# Designing a minibinder against a Nitrosopumilus output domain-containing protein

Target, a Nitrosopumilus output domain-containing protein from Nitrososphaerota: MRDLLKQYQCGELGYGDDRIKKALVTVTIEKILLDMGKTVYDKVIEKLNKNYNCYLTDCYENPEYLSKLLNELFGNASRSITKSIAEHLTEFETKESISRFVKVINH

Starting binder, 63 residues: ESAMIRVMREVARRGGERHPEFGRVAEEYGREKEAEGEEEFSEEEMETYRMMRRMLEILEEMQ

This is the structural model for those sequences.
Amino acid sequence: MRDLLKQYQCGELGYGDDRIKKALVTVTIEKILLDMGKTVYDKVIEKLNKNYNCYLTDCYENPEYLSKLLNELFGNASRSITKSIAEHLTEFETKESISRFVKVINH
Amino acid sequence: ESAMIRVMREVARRGGERHPEFGRVAEEYGREKEAEGEEEFSEEEMETYRMMRRMLEILEEMQ
Repeated sequence: MRDLLKQYQCGELGYGDDRIKKALVTVTIEKILLDMGKTVYDKVIEKLNKNYNCYLTDCYENPEYLSKLLNELFGNASRSITKSIAEHLTEFETKESISRFVKVINH
Repeated sequence: ESAMIRVMREVARRGGERHPEFGRVAEEYGREKEAEGEEEFSEEEMETYRMMRRMLEILEEMQ
């Protein structure tokens, strides 16, 4: 018999929905950075830890950490990076949290 | 087995290799849907499936 509490919890905390969105956003960032090179990926991870004491997965709830860090590291080139991330997420922007993430990183 | 269940199992496997918590999320979701036995999916479930498919594509590209 299924646990009915999971149905109600999904509505508030987004058990499957919010955690799946976090996963999607995280692997998308990871792919774009790795496409640029392992050295780029490692530097971003290092700076997230040093500047914000956080991990890549925390960028879902804190998109400004990613945008500020990319701008610090790459200046004007950061716009192409954040645009590439946003393009991979465009079809899911009907979800408010993903739309907010995209808006913040492209600010 | 349905295409949805197969996709969710593969996301659990590949996603779990990089991020164990994402593997657990996909595994739990897949078990829930398999236990329900539903043949049709709600709009919300279809959107979740599309997100899972996209994740699988991304994970495959990162090899």

The site is mostly helical. The target's Ile20, Ala23, Leu24 and Val27 form a nonpolar strip, with Phe92 on a nearby loop and charged residues such as Asp17, Glu30, Lys31 and Lys95 around it. The binder faces this surface mainly with its second and third helices.

All structures and outcomes here are computed, not measured in an assay. Each variant is compared with its parent, the best design so far.

## 1. Binder positions 22 and 47

Is the binder improved by glutamine in place of Phe22 together with aspartate in place of Glu47?

Prediction: It appears not; binding worsens. Phe22, on the second helix, rests against the target's Ala23, Thr26 and Thr57, whereas glutamine finds no lasting partner. On the third helix, the shorter Asp47 keeps the salt bridge to target Lys95 but loses the hydrogen bond to Thr94. The binder shifts, and its Arg18 and His19 give up their polar links to target Glu30. Neither change can be blamed alone.

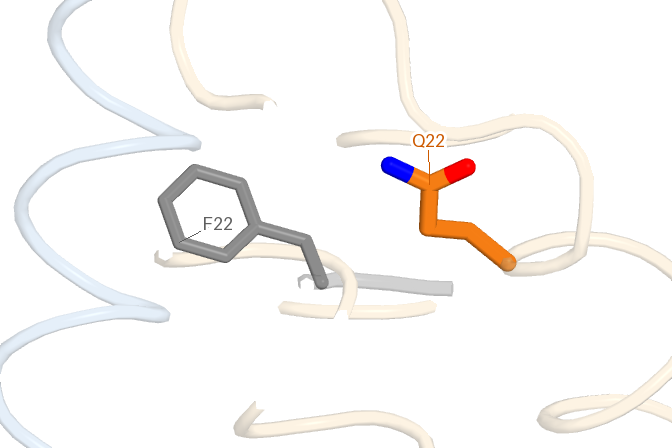
Glutamine (orange) in place of Phe22 (gray), with the parent laid onto the new pose; target residues, blue in close-ups, are too distant to be drawn here. Throughout, dashed lines are the polar contacts of just the one model drawn; the text goes by what most predictions agree on, which may be fewer bonds.

## 2. Binder position 22

Is binding worse or better with histidine in place of Phe22?

Prediction: Worse. Histidine still meets the target's Ala23 and Thr26 but no longer reaches Thr57. Its smaller, more polar ring probably covers these methyl-bearing side chains less well.

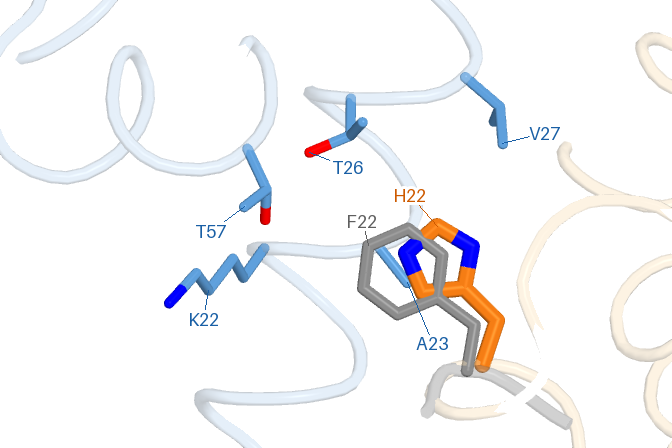
Histidine in place of Phe22, with target Lys22, Ala23, Thr26, Val27 and Thr57.

## 3. Binder position 21

What happens to affinity when aspartate is introduced in place of Glu21?

Prediction: Affinity holds about steady. Glu21, on the second helix, only grazes target Thr57, and the shorter aspartate makes no consistent contact. That slight touch seems dispensable. The parent stays.

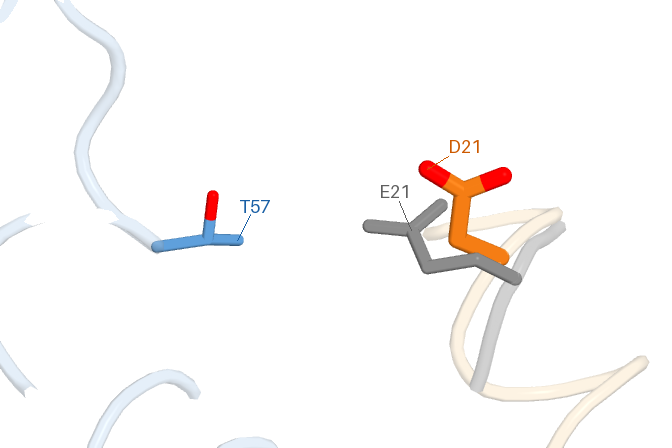
Aspartate in place of Glu21, with target Thr57.

## 4. Binder position 22

With arginine in place of Phe22, does the binder hold the target more or less tightly?

Prediction: Much less tightly, it seems. Arginine keeps none of the ring's contacts, and the pose moves. Binder Thr48 and Met52 now meet target Leu5 and Tyr8, while binder Arg18 loses its salt bridge to target Glu30. A charged group is costly to shield from water, which may explain why it does not settle where the ring lies.

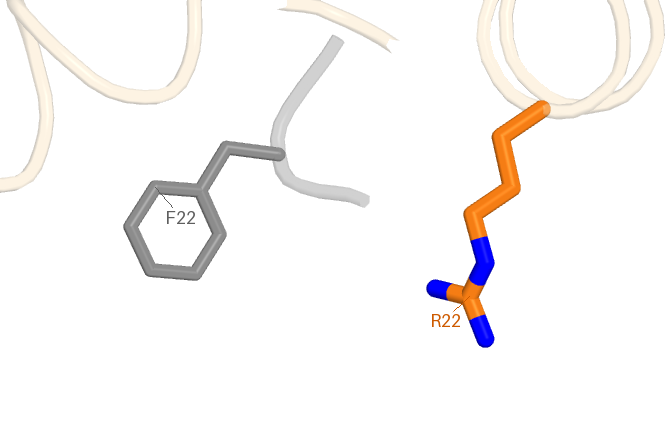
Arginine in place of Phe22, with the parent laid onto the new pose and no target residue near enough to draw.

## 5. Binder position 22

Does tyrosine in place of Phe22 favour or disfavour binding?

Prediction: It disfavours binding. Tyrosine adds only a hydroxyl, yet the binder shifts. The ring keeps target Ala23 but trades Thr26 and Thr57 for Met1, Leu4 and Val27, and binder His19 loses its hydrogen bond to target Glu30. The original spot may have no room for a polar tip.

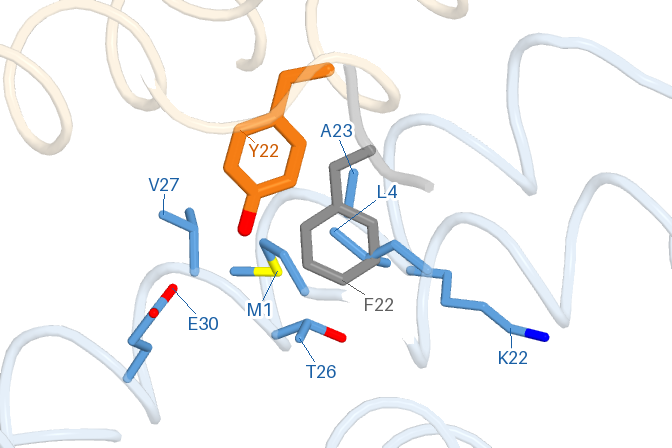
Tyrosine in place of Phe22, with target residues including Met1, Leu4, Ala23, Thr26 and Val27.

## 6. Binder positions 10 and 54

How is binding affected by arginine in place of Glu10 together with leucine in place of Arg54?

Prediction: Positively. Position 10, on the first helix, has no stable contact with the target before or after. On the third helix, Leu54 lies against target Leu24 and Phe92 as arginine does, but without the salt bridge to Glu91. Leucine suits such nonpolar neighbours, but the pair also alters the binder's charge, and neither change can be given the credit. Both are carried forward.

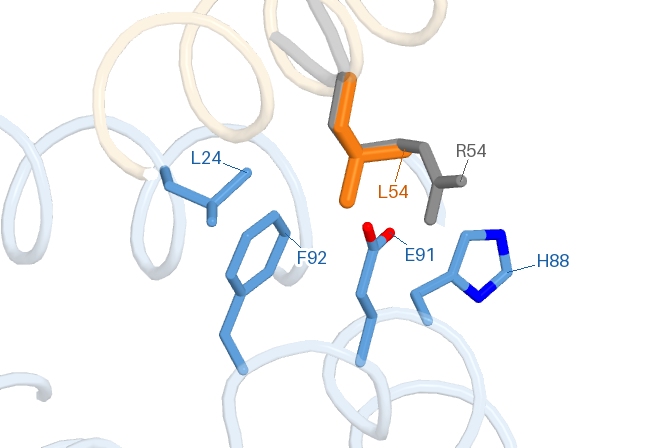
Leucine in place of Arg54, with target Leu24, His88, Glu91 and Phe92.

## 7. Binder position 48

Is the binder improved by tyrosine in place of Thr48?

Prediction: It appears not; binding weakens. From the third helix, threonine just brushes the target's Asp17 and Ile20. Tyrosine presses against both and hydrogen-bonds to Asp17, while binder Met51 gains contact with target Lys95. These added contacts do not explain the decline, though crowding by the ring is possible.

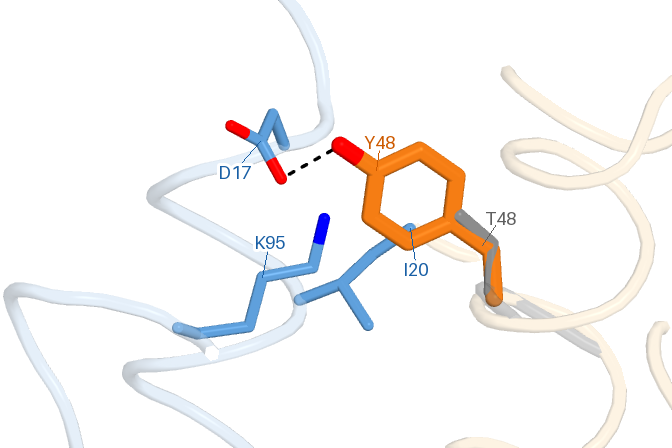
Tyrosine in place of Thr48, with target Asp17, Ile20 and Lys95.

## 8. Binder position 51

Is binding worse or better with glutamine in place of Met51?

Prediction: Far worse. Met51 reaches from the third helix in among the target's Ile20, Lys21, Leu24 and Phe92. With glutamine, the binder cannot be placed reliably, so no new contacts can be described. The side chains are similar in length, which suggests that this largely nonpolar patch tolerates a polar amide poorly.

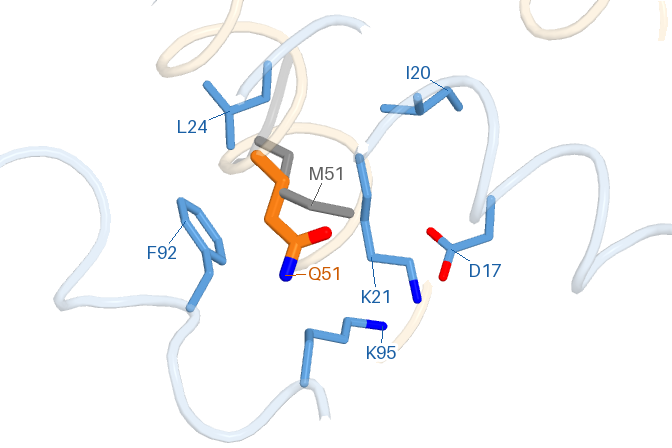
Glutamine in place of Met51, laid onto the parent's pose, with target Asp17, Ile20, Lys21, Leu24, Phe92 and Lys95.

## 9. Binder position 54

What happens to affinity when glutamine is introduced in place of Leu54?

Prediction: Affinity stays about level. Glutamine keeps the contacts with target Leu24 and Phe92 and adds a hydrogen bond to the backbone of His88. Binder Thr48 also settles against target Ile20. Position 54 apparently need not be strictly nonpolar, perhaps because an amide can find a partner here. The parent keeps leucine.

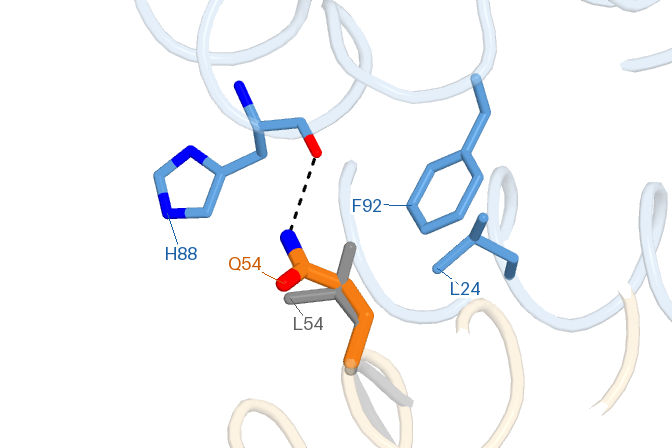
Glutamine in place of Leu54, with target Leu24, His88 and Phe92.

## 10. Binder position 62

With arginine in place of Met62, does the binder hold the target more or less tightly?

Prediction: Far less tightly, it seems. Met62, just beyond the third helix, lies across the target's Glu30, Lys31 and Leu34. Arginine retains only Leu34 and forms no salt bridge with Glu30. Binder Glu61 also stops nestling against target Lys31. Methionine probably suits the carbon stems of those charged residues, whereas arginine brings a positive charge near Lys31.

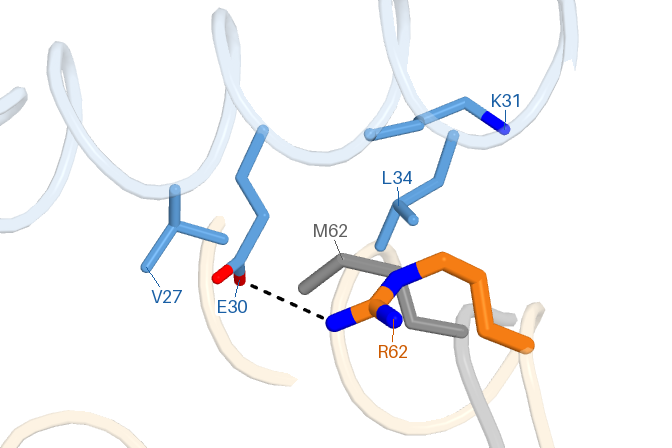
Arginine in place of Met62, with target Val27, Glu30, Lys31 and Leu34.

## 11. Binder position 58

Does glutamine in place of Ile58 favour or disfavour binding?

Prediction: It favours binding. Late in the third helix, isoleucine touches the target's Val27, Thr28 and Lys31. Glutamine keeps Thr28 and Lys31, drops Val27 and hydrogen-bonds to Thr28, while binder Thr48 closes on target Ile20. The new bond need not be the cause: isoleucine branches right next to the backbone, and a side chain without that branch may fit the helix and site more easily. Gln58 is carried forward.

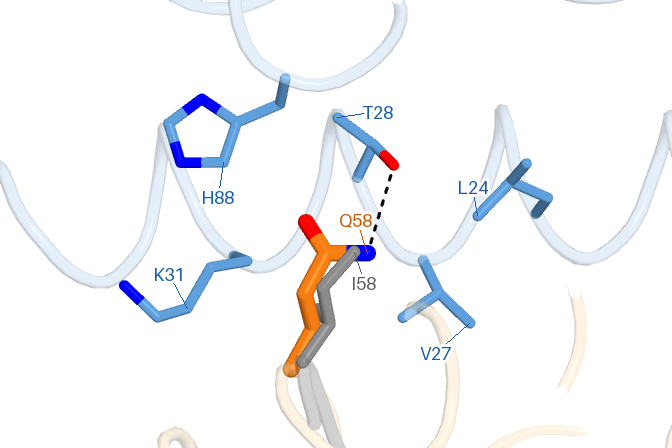
Glutamine in place of Ile58, with target Leu24, Val27, Thr28, Lys31 and His88.

## 12. Binder position 22

How is binding affected by tryptophan in place of Phe22?

Prediction: Negatively, and by a lot. In this parent, Phe22 touches the target's Lys22, Ala23, Thr26 and Thr57. Tryptophan keeps Ala23 and Thr26 and picks up Val27, but leaves Lys22 and Thr57. Binder Arg18 also sits less closely against target Glu30. The double ring is likely too bulky to lie as phenylalanine does.

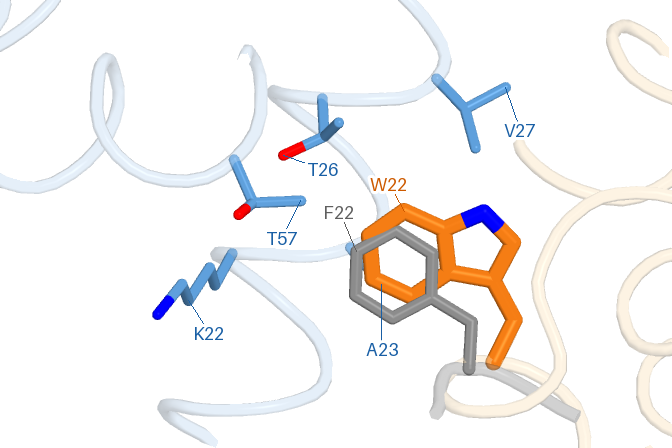
Tryptophan in place of Phe22, with target Lys22, Ala23, Thr26, Val27 and Thr57.

## 13. Binder position 52

Is the binder improved by phenylalanine in place of Met52?

Prediction: It appears so. Both side chains reach target Ile20 from the third helix, and binder Met55 loses contact with target Val27, so the contacts alone do not explain the gain. A rigid ring may cover Ile20 better than flexible methionine does. Phe52 joins the parent.

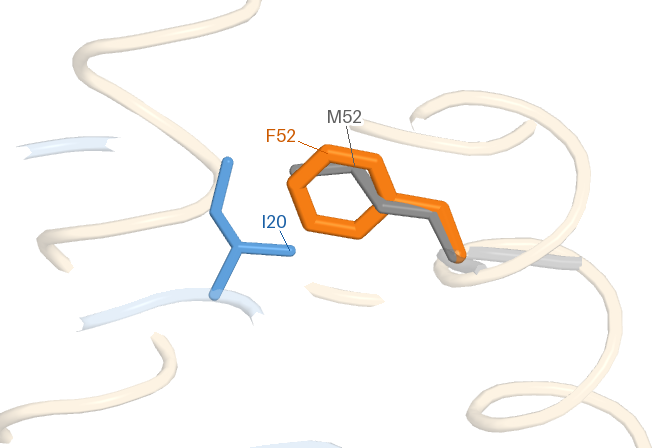
Phenylalanine in place of Met52, with target Ile20.

## 14. Binder position 15

Is binding worse or better with leucine in place of Gly15?

Prediction: Better. Gly15, on the first helix, has no regular contact with the target. Leucine lightly touches the target's Ala23 and Val27, while binder Arg18 eases away from target Glu30. So slight a touch may not be the whole reason, since leucine also tends to stabilise a helix better than glycine. Leu15 is carried forward.

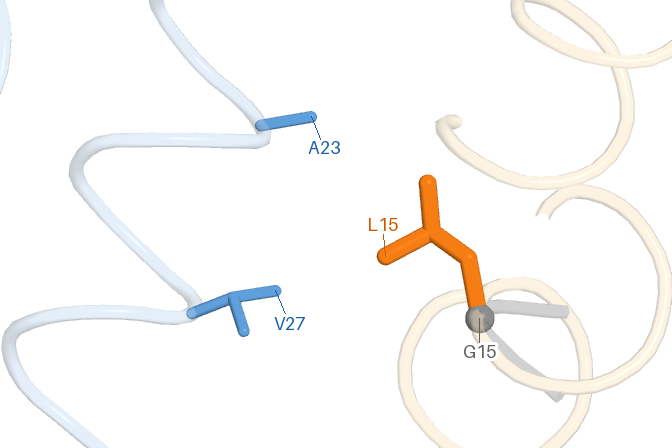
Leucine in place of Gly15, with target Ala23 and Val27.

## 15. Binder position 22

What happens to affinity when leucine is introduced in place of Phe22?

Prediction: Affinity is little changed. Leucine preserves the contacts with the target's Lys22, Ala23, Thr26 and Thr57. Binder His19 draws up to target Thr26 and Thr57, and binder Arg18 to target Glu30. The position seems to need a nonpolar side chain of moderate size, aromatic or not. The parent keeps phenylalanine.

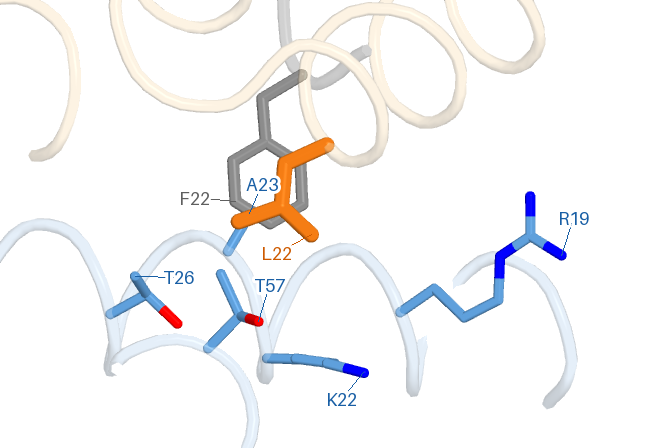
Leucine in place of Phe22, with target Arg19, Lys22, Ala23, Thr26 and Thr57.

## 16. Binder position 44

With alanine in place of Glu44, does the binder hold the target more or less tightly?

Prediction: Apparently neither; binding looks much the same. Glu44, early in the third helix, puts a negative charge near target Asp17. Alanine removes that charge and makes no contact, but binder Glu47 loses its hydrogen bond to target Thr94. The effects may cancel, or both may be small. Glu44 stays.

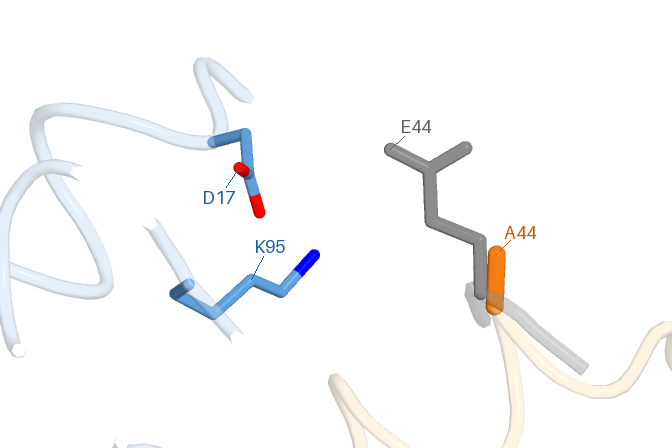
Alanine in place of Glu44, with target Asp17 and Lys95.

## 17. Binder position 58

Does leucine in place of Gln58 favour or disfavour binding?

Prediction: It does neither to any clear degree. In this parent, glutamine touches the target's Val27, Thr28 and Lys31. Leucine does too, without the hydrogen bond to Thr28, so that bond looks optional. Neither side chain has isoleucine's branch next to the backbone, which fits the idea that shape matters more than polarity here. Gln58 stays.

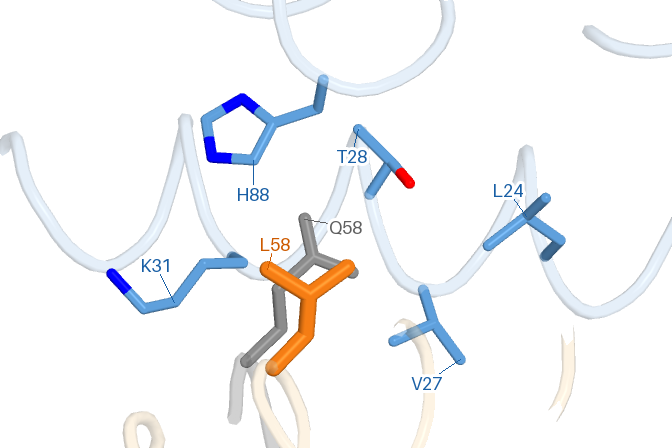
Leucine in place of Gln58, with target Leu24, Val27, Thr28, Lys31 and His88.

## The best design

Variant 14 is the best overall: ESAMIRVMRRVARRLGERHPEFGRVAEEYGREKEAEGEEEFSEEEMETYRMFRLMLEQLEEMQ

It differs from the start at Arg10, Leu15, Phe52, Leu54 and Gln58. Its interface is modelled with confidence, and it is predicted to bind far better than the starting binder.

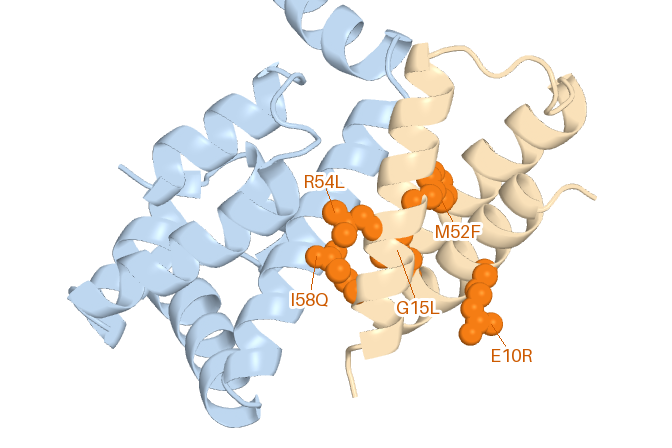
The whole final complex, with the target pale blue, the binder pale orange and the side chains that differ from the start as orange spheres.

## What this target wants from a binder

The predictions favour nonpolar side chains at binder positions 22, 51 and 62, which appear to carry the interface. Position 22 does best with phenylalanine or leucine, reaching target Ala23, Thr26 and Thr57. Methionine suits position 51, among target Ile20, Leu24 and Phe92, and position 62, across target Glu30, Lys31 and Leu34.

Around these anchors, the predictions favour phenylalanine at 52, against target Ile20, and leucine at 15, near target Ala23 and Val27. Positions 54 and 58 accept either leucine or glutamine. The best design also has salt bridges from binder Arg18, Glu47, Arg50 and Glu61 to target Glu30, Lys95, Glu91 and Lys31 respectively, though none is tested in isolation.

The predictions argue against polar, charged or oversized side chains at 22, glutamine at 51, arginine at 62 and tyrosine at 48. Adding a hydrogen bond or removing a nearby like charge does not reliably improve predicted binding; keeping well-fitted nonpolar contacts appears to count for more.